The target was a DUF1801 domain-containing protein from a Chloroflexota bacterium, and the sequence used may represent just one domain of it.

Target sequence: MNSKITPAEFLNAYPPPLRELANALRMFVKEIVPDAVEGVNGWGLLAYRVQMGKKSAYWGWIGADGDHAHLGFEYGILLHDPKNLLEGHNLRQVRYVTIRHPREIRKRDFAKLVRQAVEIAQRSDKRALLKLEQDARGI

Its site spread over β-strands and adjoining loops, mixing aromatic and aliphatic side chains with histidines and charged groups. The binder was a helical miniprotein of 70 residues.

Starting sequence: MTREELEAEAERLLAEAKGLAKTDAQKRKHGQYQRAYDEMAADPDTPNEEFEAPIGQLEVVIVDVKKANQ

The two are predicted to dock like this:
Amino acid sequence: MNSKITPAEFLNAYPPPLRELANALRMFVKEIVPDAVEGVNGWGLLAYRVQMGKKSAYWGWIGADGDHAHLGFEYGILLHDPKNLLEGHNLRQVRYVTIRHPREIRKRDFAKLVRQAVEIAQRSDKRALLKLEQDARGI
Amino acid sequence: MTREELEAEAERLLAEAKGLAKTDAQKRKHGQYQRAYDEMAADPDTPNEEFEAPIGQLEVVIVDVKKANQ
């Protein structure tokens, strides 16, 4: 909806402390996925897609509020997370990490989550399997 | 999910978030989400996958609001 707003313009609307957190996550994502398709969506998020030929697939987002910022993963339930870094375990599929200071970005560990998220977004078969498992309530 | 199921889920989450909102900032943010949803849902050509990101975001917003209000 408001896709005409640049990421920089969007970040500048945050109060300075939140802008710092969101920008730290943004720079981190650019480091790990330099070719990510980045854009502001109508939901007040900096959204990330992976390009697949003529199509793209949504994998993640950055948002900030209160005293924190989130790096979110649309299909986070599918991520291998041996260090238990993800939050949102009661949510249907979205998972996220939270920072309250830029130094809380665990670059190596978060990079493993980001790279998986991008791969999963490219795999329509994995997303379809997730939907079947959710429907079956096999857990 | 069908378009109708996605709309029902998004609307359920919007209503929950509305009931939780206490501060003026939370209420303004909810109003922004409600308007964005209404515009998206009013367009019959909106693809179903466009609803998944809003649903996920609303789930996270509800968690954040609950924590902030504790």
């Amino acid at each position: 909806m408001n896709s005409k707003i640049t990421p920089a313009e969007f970040l500048n609307a945050y109060p300075p402390p939140l802008r710092e957190l969101a920008n730290a996550l943004r720079m981190f994502v650019k480091e790990i996925v330099p070719d990510a398709v980045e854009g502001v969506n109508g939901w007040g998020l900096l959204a990330y897609r992976v390009q697949m030929g003529k199509k793209s697939a949504y994998w993640g987002w950055i948002g900030a509020d209160g005293d924190h910022a989130h790096l979110g993963f649309e299909y986070g339930i599918l991520l291998h997370d041996p260090k238990n870094l993800l939050e949102g375990h009661n949510l249907r599929q979205v998972r996220y990490v939270t920072i309250r200071h830029p130094r809380e970005i665990r670059k190596r560990d978060f990079a493993k989550l980001v790279r998986q998220a991008v791969e999963i977004a490219q795999r329509s078969d994995k997303r379809a399997l997730l939907k079947l498992e959710q429907d079956a309530r096999g857990i | 999910m069908t378009r109708e199921e996605l709309e029902a889920e998004a609307e359920r989450l919007l209503a929950e978030a509305k009931g939780l909102a206490k501060t003026d900032a939370q209420k303004r943010k909810h109003g922004q989400y409600q308007r964005a949803y209404d515009e998206m849902a009013a367009d019959p050509d909106t693809p179903n996958e466009e609803f998944e990101a809003p649903i996920g975001q609303l789930e996270v917003v509800i968690v954040d609001v609950k924590k902030a209000n504790q």

At the outset, the binder's helix 2 lay against Trp43 in a target loop, while helix 3 ran from that tryptophan past the target's Leu45, Trp61 and Tyr96 to His68 and His70. Every structure and every effect on binding was computed by a predictive model, and none was measured. Each round applied a few substitutions to the working design, the best found up to that point.

The first round, Y33V with Q57E, was flagged as probably binding far more loosely than the starting design. Val33 on helix 2 still met target Trp43, and Glu57 on helix 3 kept target Leu45 and added Trp61, but binder Lys67 lost its salt bridge to target Glu87. A carboxylate among nonpolar groups may have been costly, as may the smaller side chain at 33.

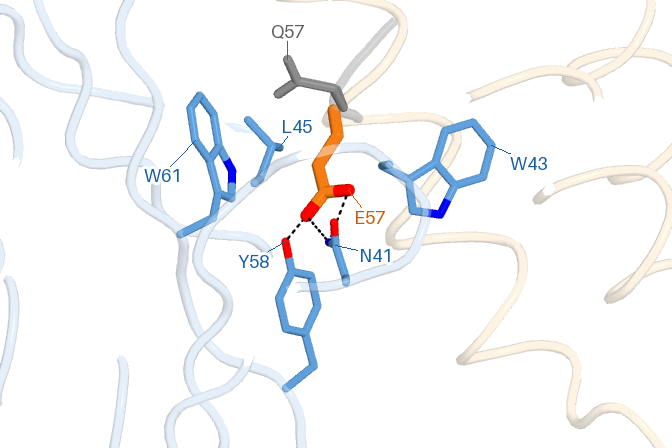
Q57E is shown with the old side chain in gray, the new one in orange, and target residues including Trp43, Leu45 and Trp61 in blue. Only one of the repeated predictions is pictured each time, with dashes for its possible hydrogen bonds; the text follows the consensus of the predictions, so the two can differ.

Introducing M1Q, E39Y and V63S was predicted to lower binding. The binder's N-terminal Gln1 gained a hydrogen bond to target Arg92, while its Tyr39 found no lasting partner. On helix 3, Ser63 gave up valine's light contact with target Leu91, and binder Leu58 left target Trp43. The lost nonpolar contact possibly outweighed the polar gains.

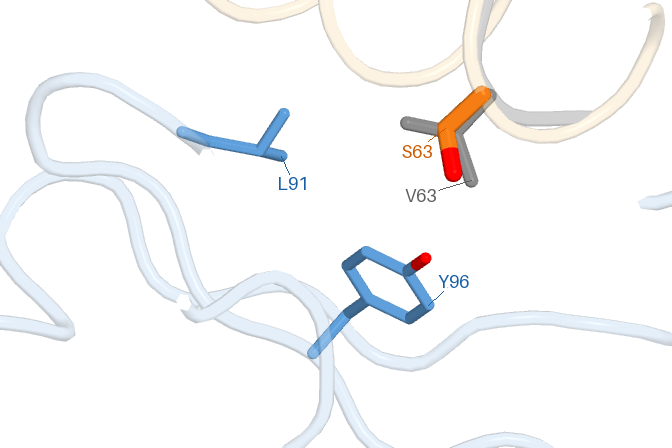
V63S is shown beside target Leu91 and Tyr96.

As a variant of the working design, E52D with G56A was modelled as a far weaker binder. The shorter Asp52 lost the hydrogen bond to target Tyr75, and Ala56 pressed on target Val94, which glycine had only grazed. Binder Tyr37 and Leu58 both came away from target Trp43, suggesting that the helices had been displaced.

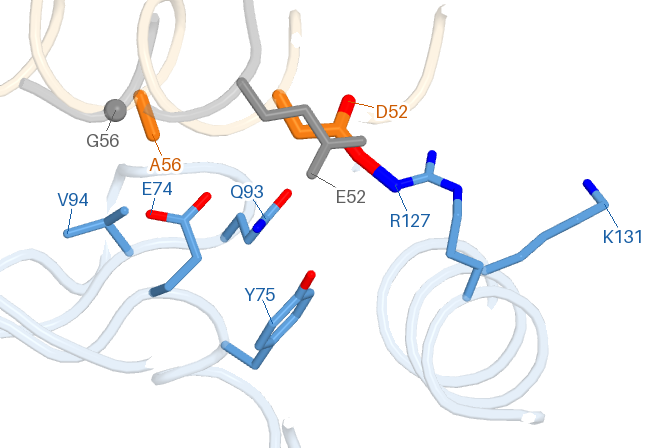
E52D and G56A are shown with target Glu74, Tyr75, Gln93 and Val94.

M1N with V60W appeared highly detrimental to predicted binding. Binder Val60 had nestled against target Trp61 and Tyr96, whereas binder Met1 had no regular partner. The variant could not be placed reliably, so its contacts were unknown, but an indole was plausibly too large for the space that valine filled.

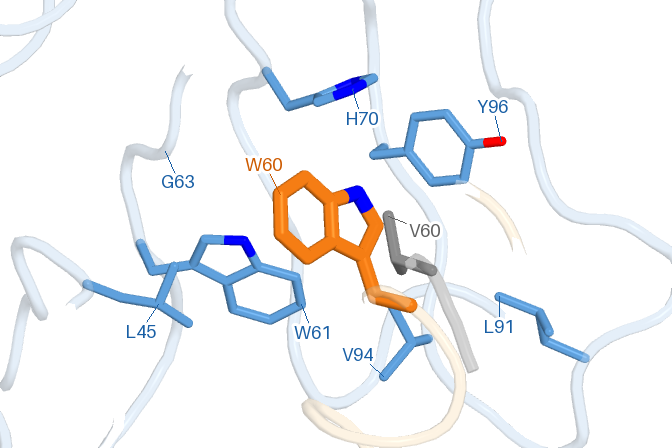
V60W is shown among target Trp61, His70, Val94 and Tyr96.

In the fifth round, A17L with K67R emerged as probably tighter, and both were carried into the working design. Arg67 kept the salt bridge that lysine had made to target Glu87, perhaps with better geometry from its broad guanidinium group. Leu17 on helix 1 made no steady contact with the target, so any contribution from it presumably came through the binder's fold.

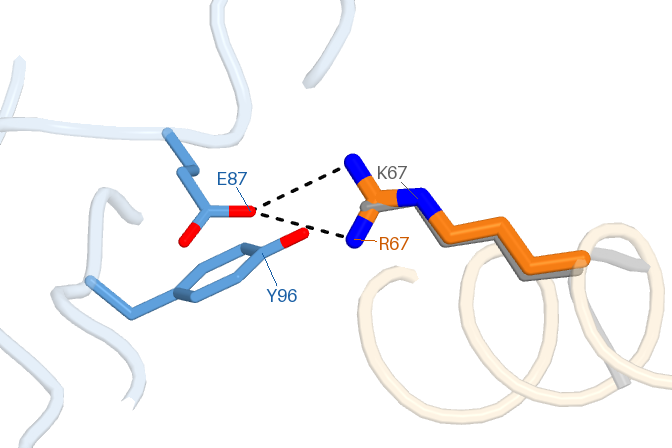
K67R is shown with target Glu87 and Tyr96.

Introducing E50D, G56L and D64Q was expected to lower binding sharply. Asp50 lost the salt bridge to target Arg49, and Gln64 hydrogen-bonded only to target His70, where aspartate had also held His68. Leu56 spread across target Arg92, Gln93 and Val94, while binder Glu59 and Val60 slipped off target Leu91 and Tyr96, respectively. New salt bridges to target Arg92 apparently did not compensate.

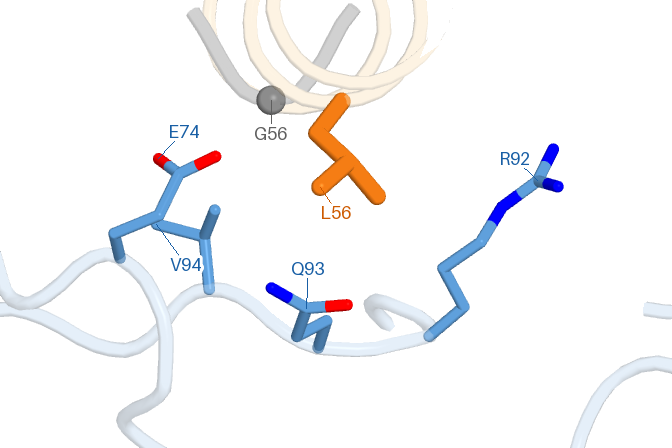
G56L is shown beside target Arg92, Gln93 and Val94.

The variant bearing Y33I and P54F was computed to be a far stronger binder and became the working design. Both positions lay against target Trp43 before and after. Binder Ala36 now also met target Gly42, and binder Glu50 hydrogen-bonded to target Tyr58. Phenylalanine probably offered the indole a broader surface, and removing proline may have steadied helix 3, although the round did not separate the two substitutions.

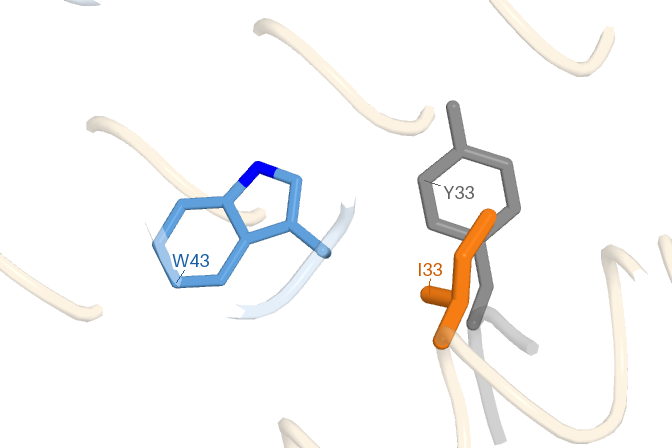
Y33I is shown against target Trp43.

F54L with D64E appeared inconsequential for predicted binding and was not retained. Leu54 still lay on target Trp43, while Glu64 kept a hydrogen bond to target His68 but not His70. Binder Gln57 lost its hydrogen bonds, but Lys29, Gln32 and Met40 of helix 2 newly engaged the target tryptophan, which may have balanced the losses.

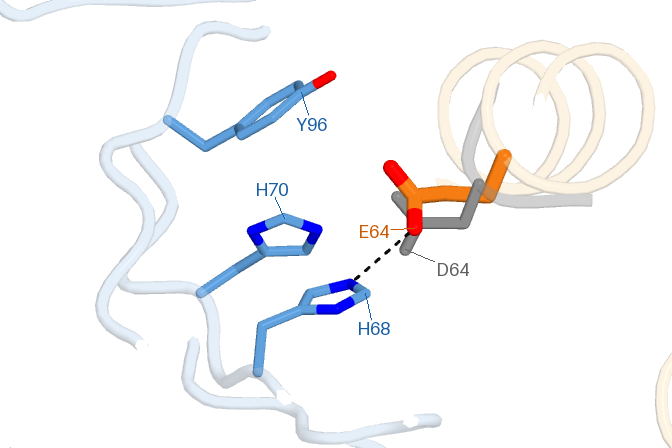
D64E is shown with target His68, His70 and Tyr96.

The ninth round flagged E49V with D64Q as probably much looser than the working design. Binder Glu49 had rested on target Tyr58 and hydrogen-bonded to its backbone, and valine did neither. Gln64 merely brushed target His68 and His70, both of which aspartate had hydrogen-bonded. Helix 3 thus seemed to have lost a polar anchor near each end.

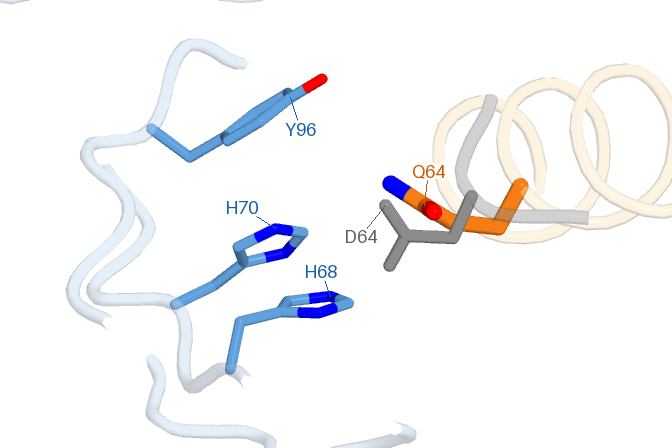
D64Q is shown with target His68, His70 and Tyr96.

Introducing I33S, E50Q and E59F was predicted to reduce binding greatly, and no dependable arrangement of the complex emerged. In the working design, Ile33 had lain on target Trp43, Glu50 had paired with target Arg49, and Glu59 had leaned on target Leu91. Lost nonpolar surface, lost charge and added bulk were all possible causes.

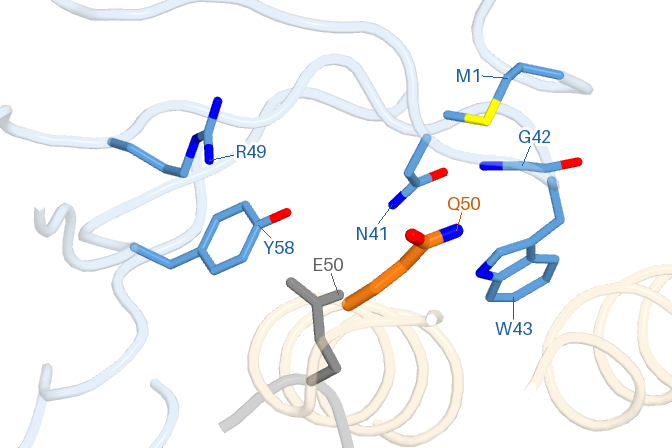
E50Q is shown near target Trp43, Arg49 and Tyr58.

As a variant of the working design, F54Y with G56M was a far weaker binder in the model. Tyr54 stayed on target Trp43. Met56, like leucine before it, reached across target Arg92, Gln93 and Val94, and binder Glu59 again left target Leu91. Binder Gln57 also lost its hydrogen bonds. The recurrence suggested that bulk at 56 wedged the helix out of position.

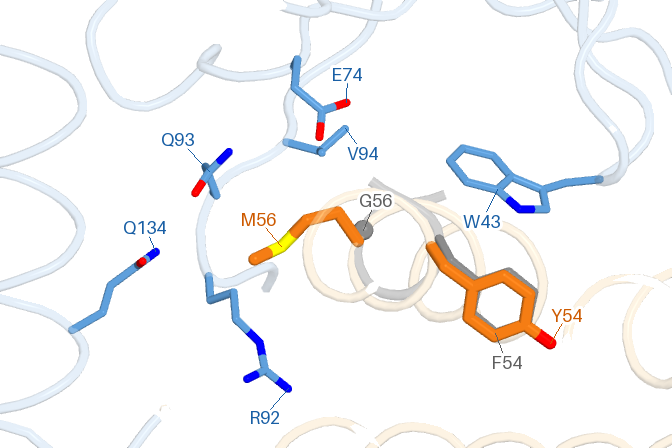
G56M and F54Y are shown with target Trp43, Arg92, Gln93 and Val94.

K29R, A53T and Q57K together appeared neutral for computed binding, and the working design stood. Lys57 traded glutamine's hydrogen bonds with target Asn41 and Trp43 for a salt bridge to target Glu74, while preserving the packing. Arg29 moved from target Asp65 to Trp43, and Thr53 touched target Glu74 as well as Tyr58. These exchanges seemingly cancelled out.

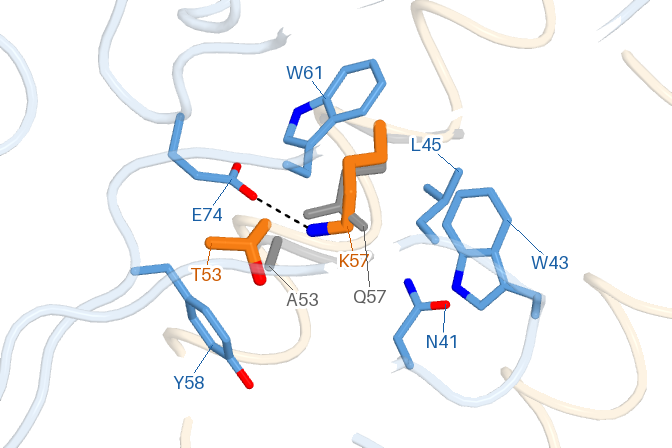
Q57K and A53T are shown with target Trp43, Tyr58, Trp61 and Glu74.

In the thirteenth round, H30Q with R67K was probably indistinguishable from the working design and was set aside. Binder position 30 had no lasting target contact in either form. Lys67 only skimmed target Glu87, while binder Glu49 gained a salt bridge to target Arg49. This cautioned against crediting the fifth round's gain to arginine alone.

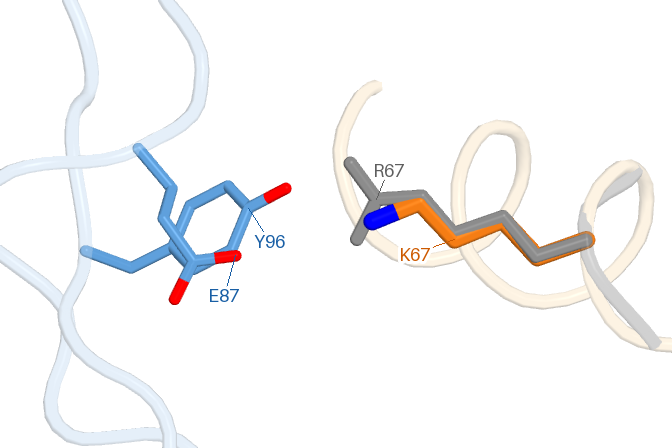
R67K is shown with target Glu87 and Tyr96.

Introducing A36K and F54E was expected to lower binding substantially. Lys36 kept alanine's contact with target Gly42 but not with Trp43. Glu54 touched that tryptophan and hydrogen-bonded to it, while binder Gln57 lost its own bond there. Charged groups were probably poor replacements for nonpolar ones around the indole, where they would have to shed some of their water.

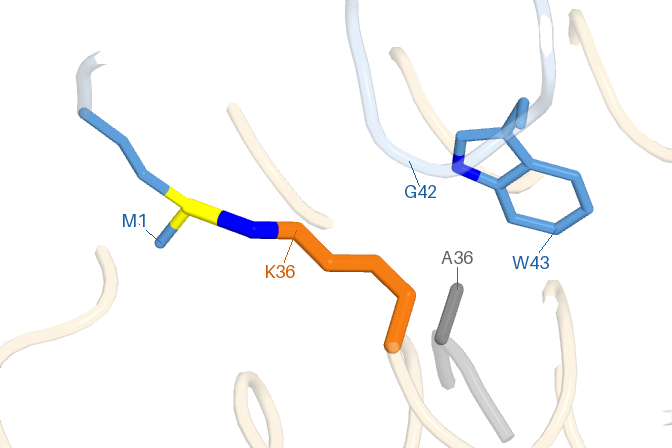
A36K is shown beside target Met1, Gly42 and Trp43.

The variant combining M1D, I33Y and Q57N was predicted to be a stronger binder and became the working design. Asp1 formed a salt bridge with target Arg92 in place of a backbone hydrogen bond to target Asp135. The restored Tyr33 lay on target Trp43, now joined by binder Gln32 and Met40. The shorter Asn57 released target Asn41 and Trp61 but kept its hydrogen bond to Trp43 and its contact with Leu45. No single substitution could be credited.

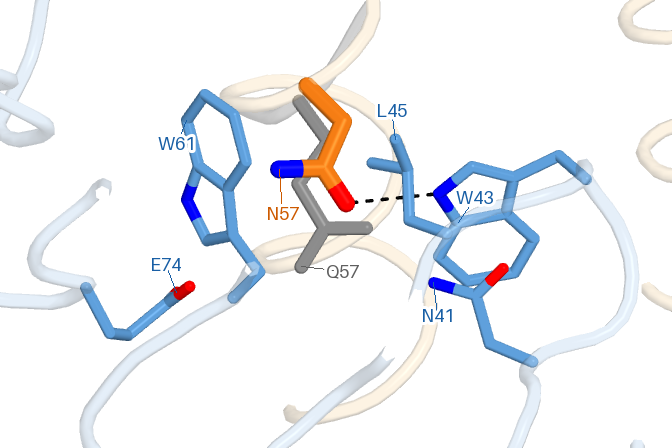
Q57N is shown among target Asn41, Trp43, Leu45 and Trp61.

F54M with G56A appeared detrimental to modelled binding. Met54 remained on target Trp43, and Ala56 once more bore on target Val94, with no contacts lost elsewhere. The contacts alone did not explain the decline, though a flexible chain may have matched the indole less well, or even a methyl group may have crowded the valine.

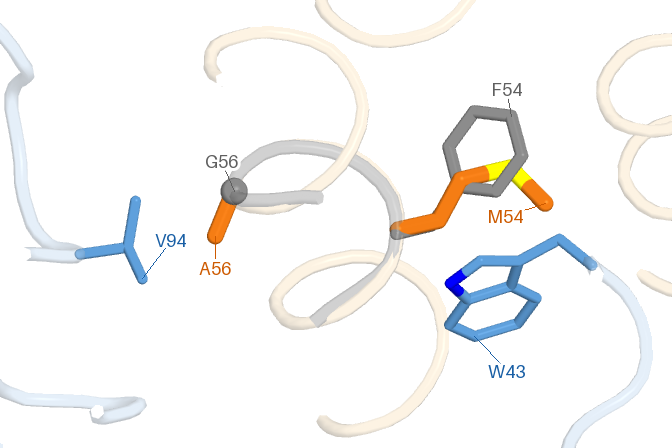
F54M and G56A are shown with target Trp43 and Val94.

The seventeenth round marked E39Q with E59D as probably no different from the working design, which was kept. Gln39 lost only a glancing contact with target Met1. Asp59 still rested on target Leu91 but no longer hydrogen-bonded to the backbone of target Arg92, which implied that this bond contributed little.

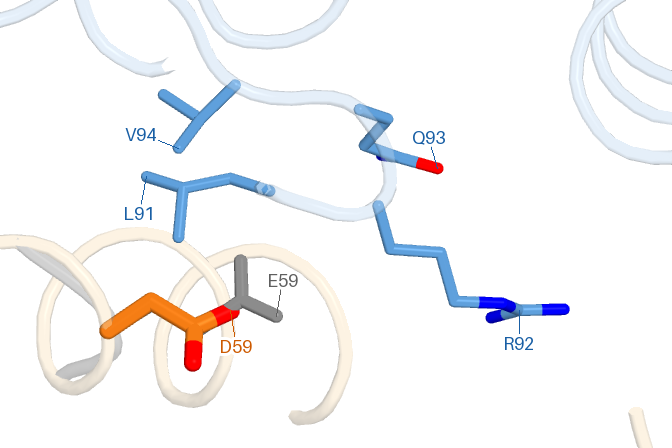
E59D is shown beside target Leu91 and Arg92.

Introducing M40E and E52R was predicted to leave binding intact, and neither was adopted. Glu40 made only faint contact with target Met1 and Trp43, against which methionine had packed. Arg52 replaced a lightly engaged glutamate and lay against target Arg127 despite their like charges. Both positions were perhaps exposed enough for water to screen a charge.

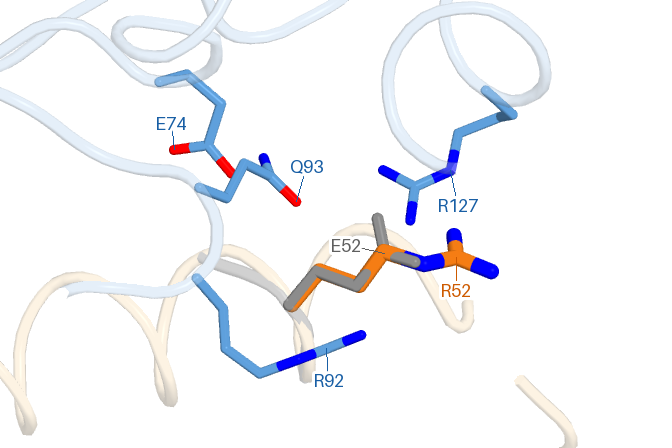
E52R is shown with target Glu74, Arg92 and Arg127.

E39D, E50I and F54H appeared to have little consequence for predicted binding and were not carried forward. Asp39 had no steady partner, and Ile50 exchanged glutamate's hydrogen bond and packing with target Tyr58 for contact with Trp43. His54 kept a flat ring against that tryptophan, so it may have stood in for phenylalanine, or Ile50 may have offset a loss.

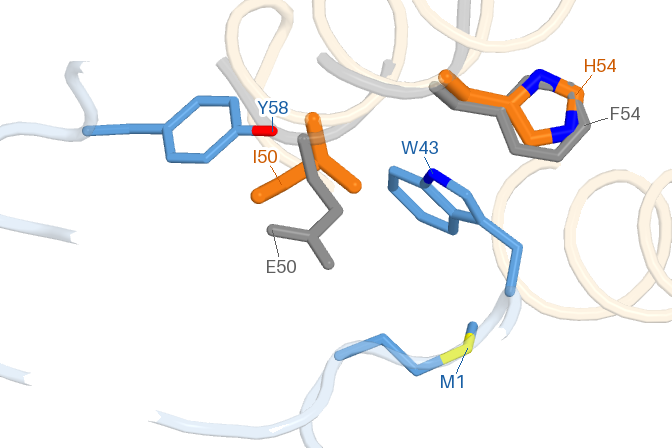
E50I and F54H are shown with target Met1, Trp43 and Tyr58.

The best design overall was that of the fifteenth round. It differed from the start by M1D, A17L, P54F, Q57N and K67R, and was predicted to bind far better, through a confidently modelled interface.

Final sequence: DTREELEAEAERLLAELKGLAKTDAQKRKHGQYQRAYDEMAADPDTPNEEFEAFIGNLEVVIVDVKRANQ

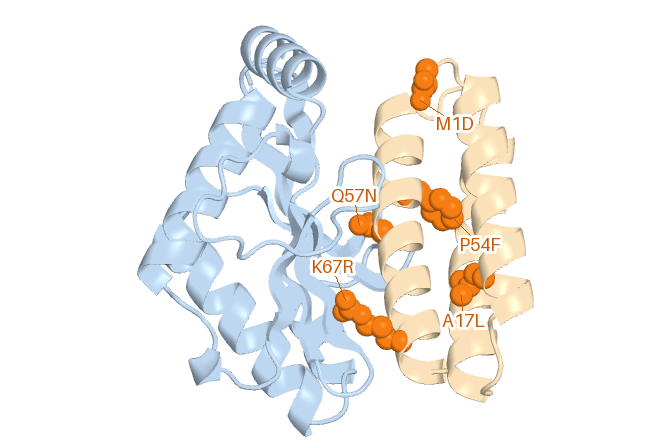
The final complex is shown with the target in pale blue, the binder in pale orange, and the side chains that differ from the start as orange spheres.

The predictions favored a binder that surrounded target Trp43 with uncharged side chains, here Gln32, Tyr33, Ala36, Met40, Ala53, Phe54 and Asn57. Phenylalanine suited binder position 54, with leucine and histidine tolerated in the combinations tried, and an amide at 57 supplied a hydrogen bond to the tryptophan. Along the rest of helix 3, they favored Glu49 against target Tyr58, glycine at 56 opposite target Val94, a compact valine at 60 on target Trp61 and Tyr96, and a carboxylate at 64 for target His68 and His70. Binder Asp1 and Arg67 complemented target Arg92 and Glu87, while binder positions 30, 39 and 40 seemed permissive.

Because substitutions always came in groups, the features to avoid remained inferences. The predictions went against every variant with a side chain at binder position 56 or glutamine at 64. On single examples, they also disfavored tryptophan at 60, valine at 49, valine or serine at 33, lysine at 36, and glutamate at 54 or 57.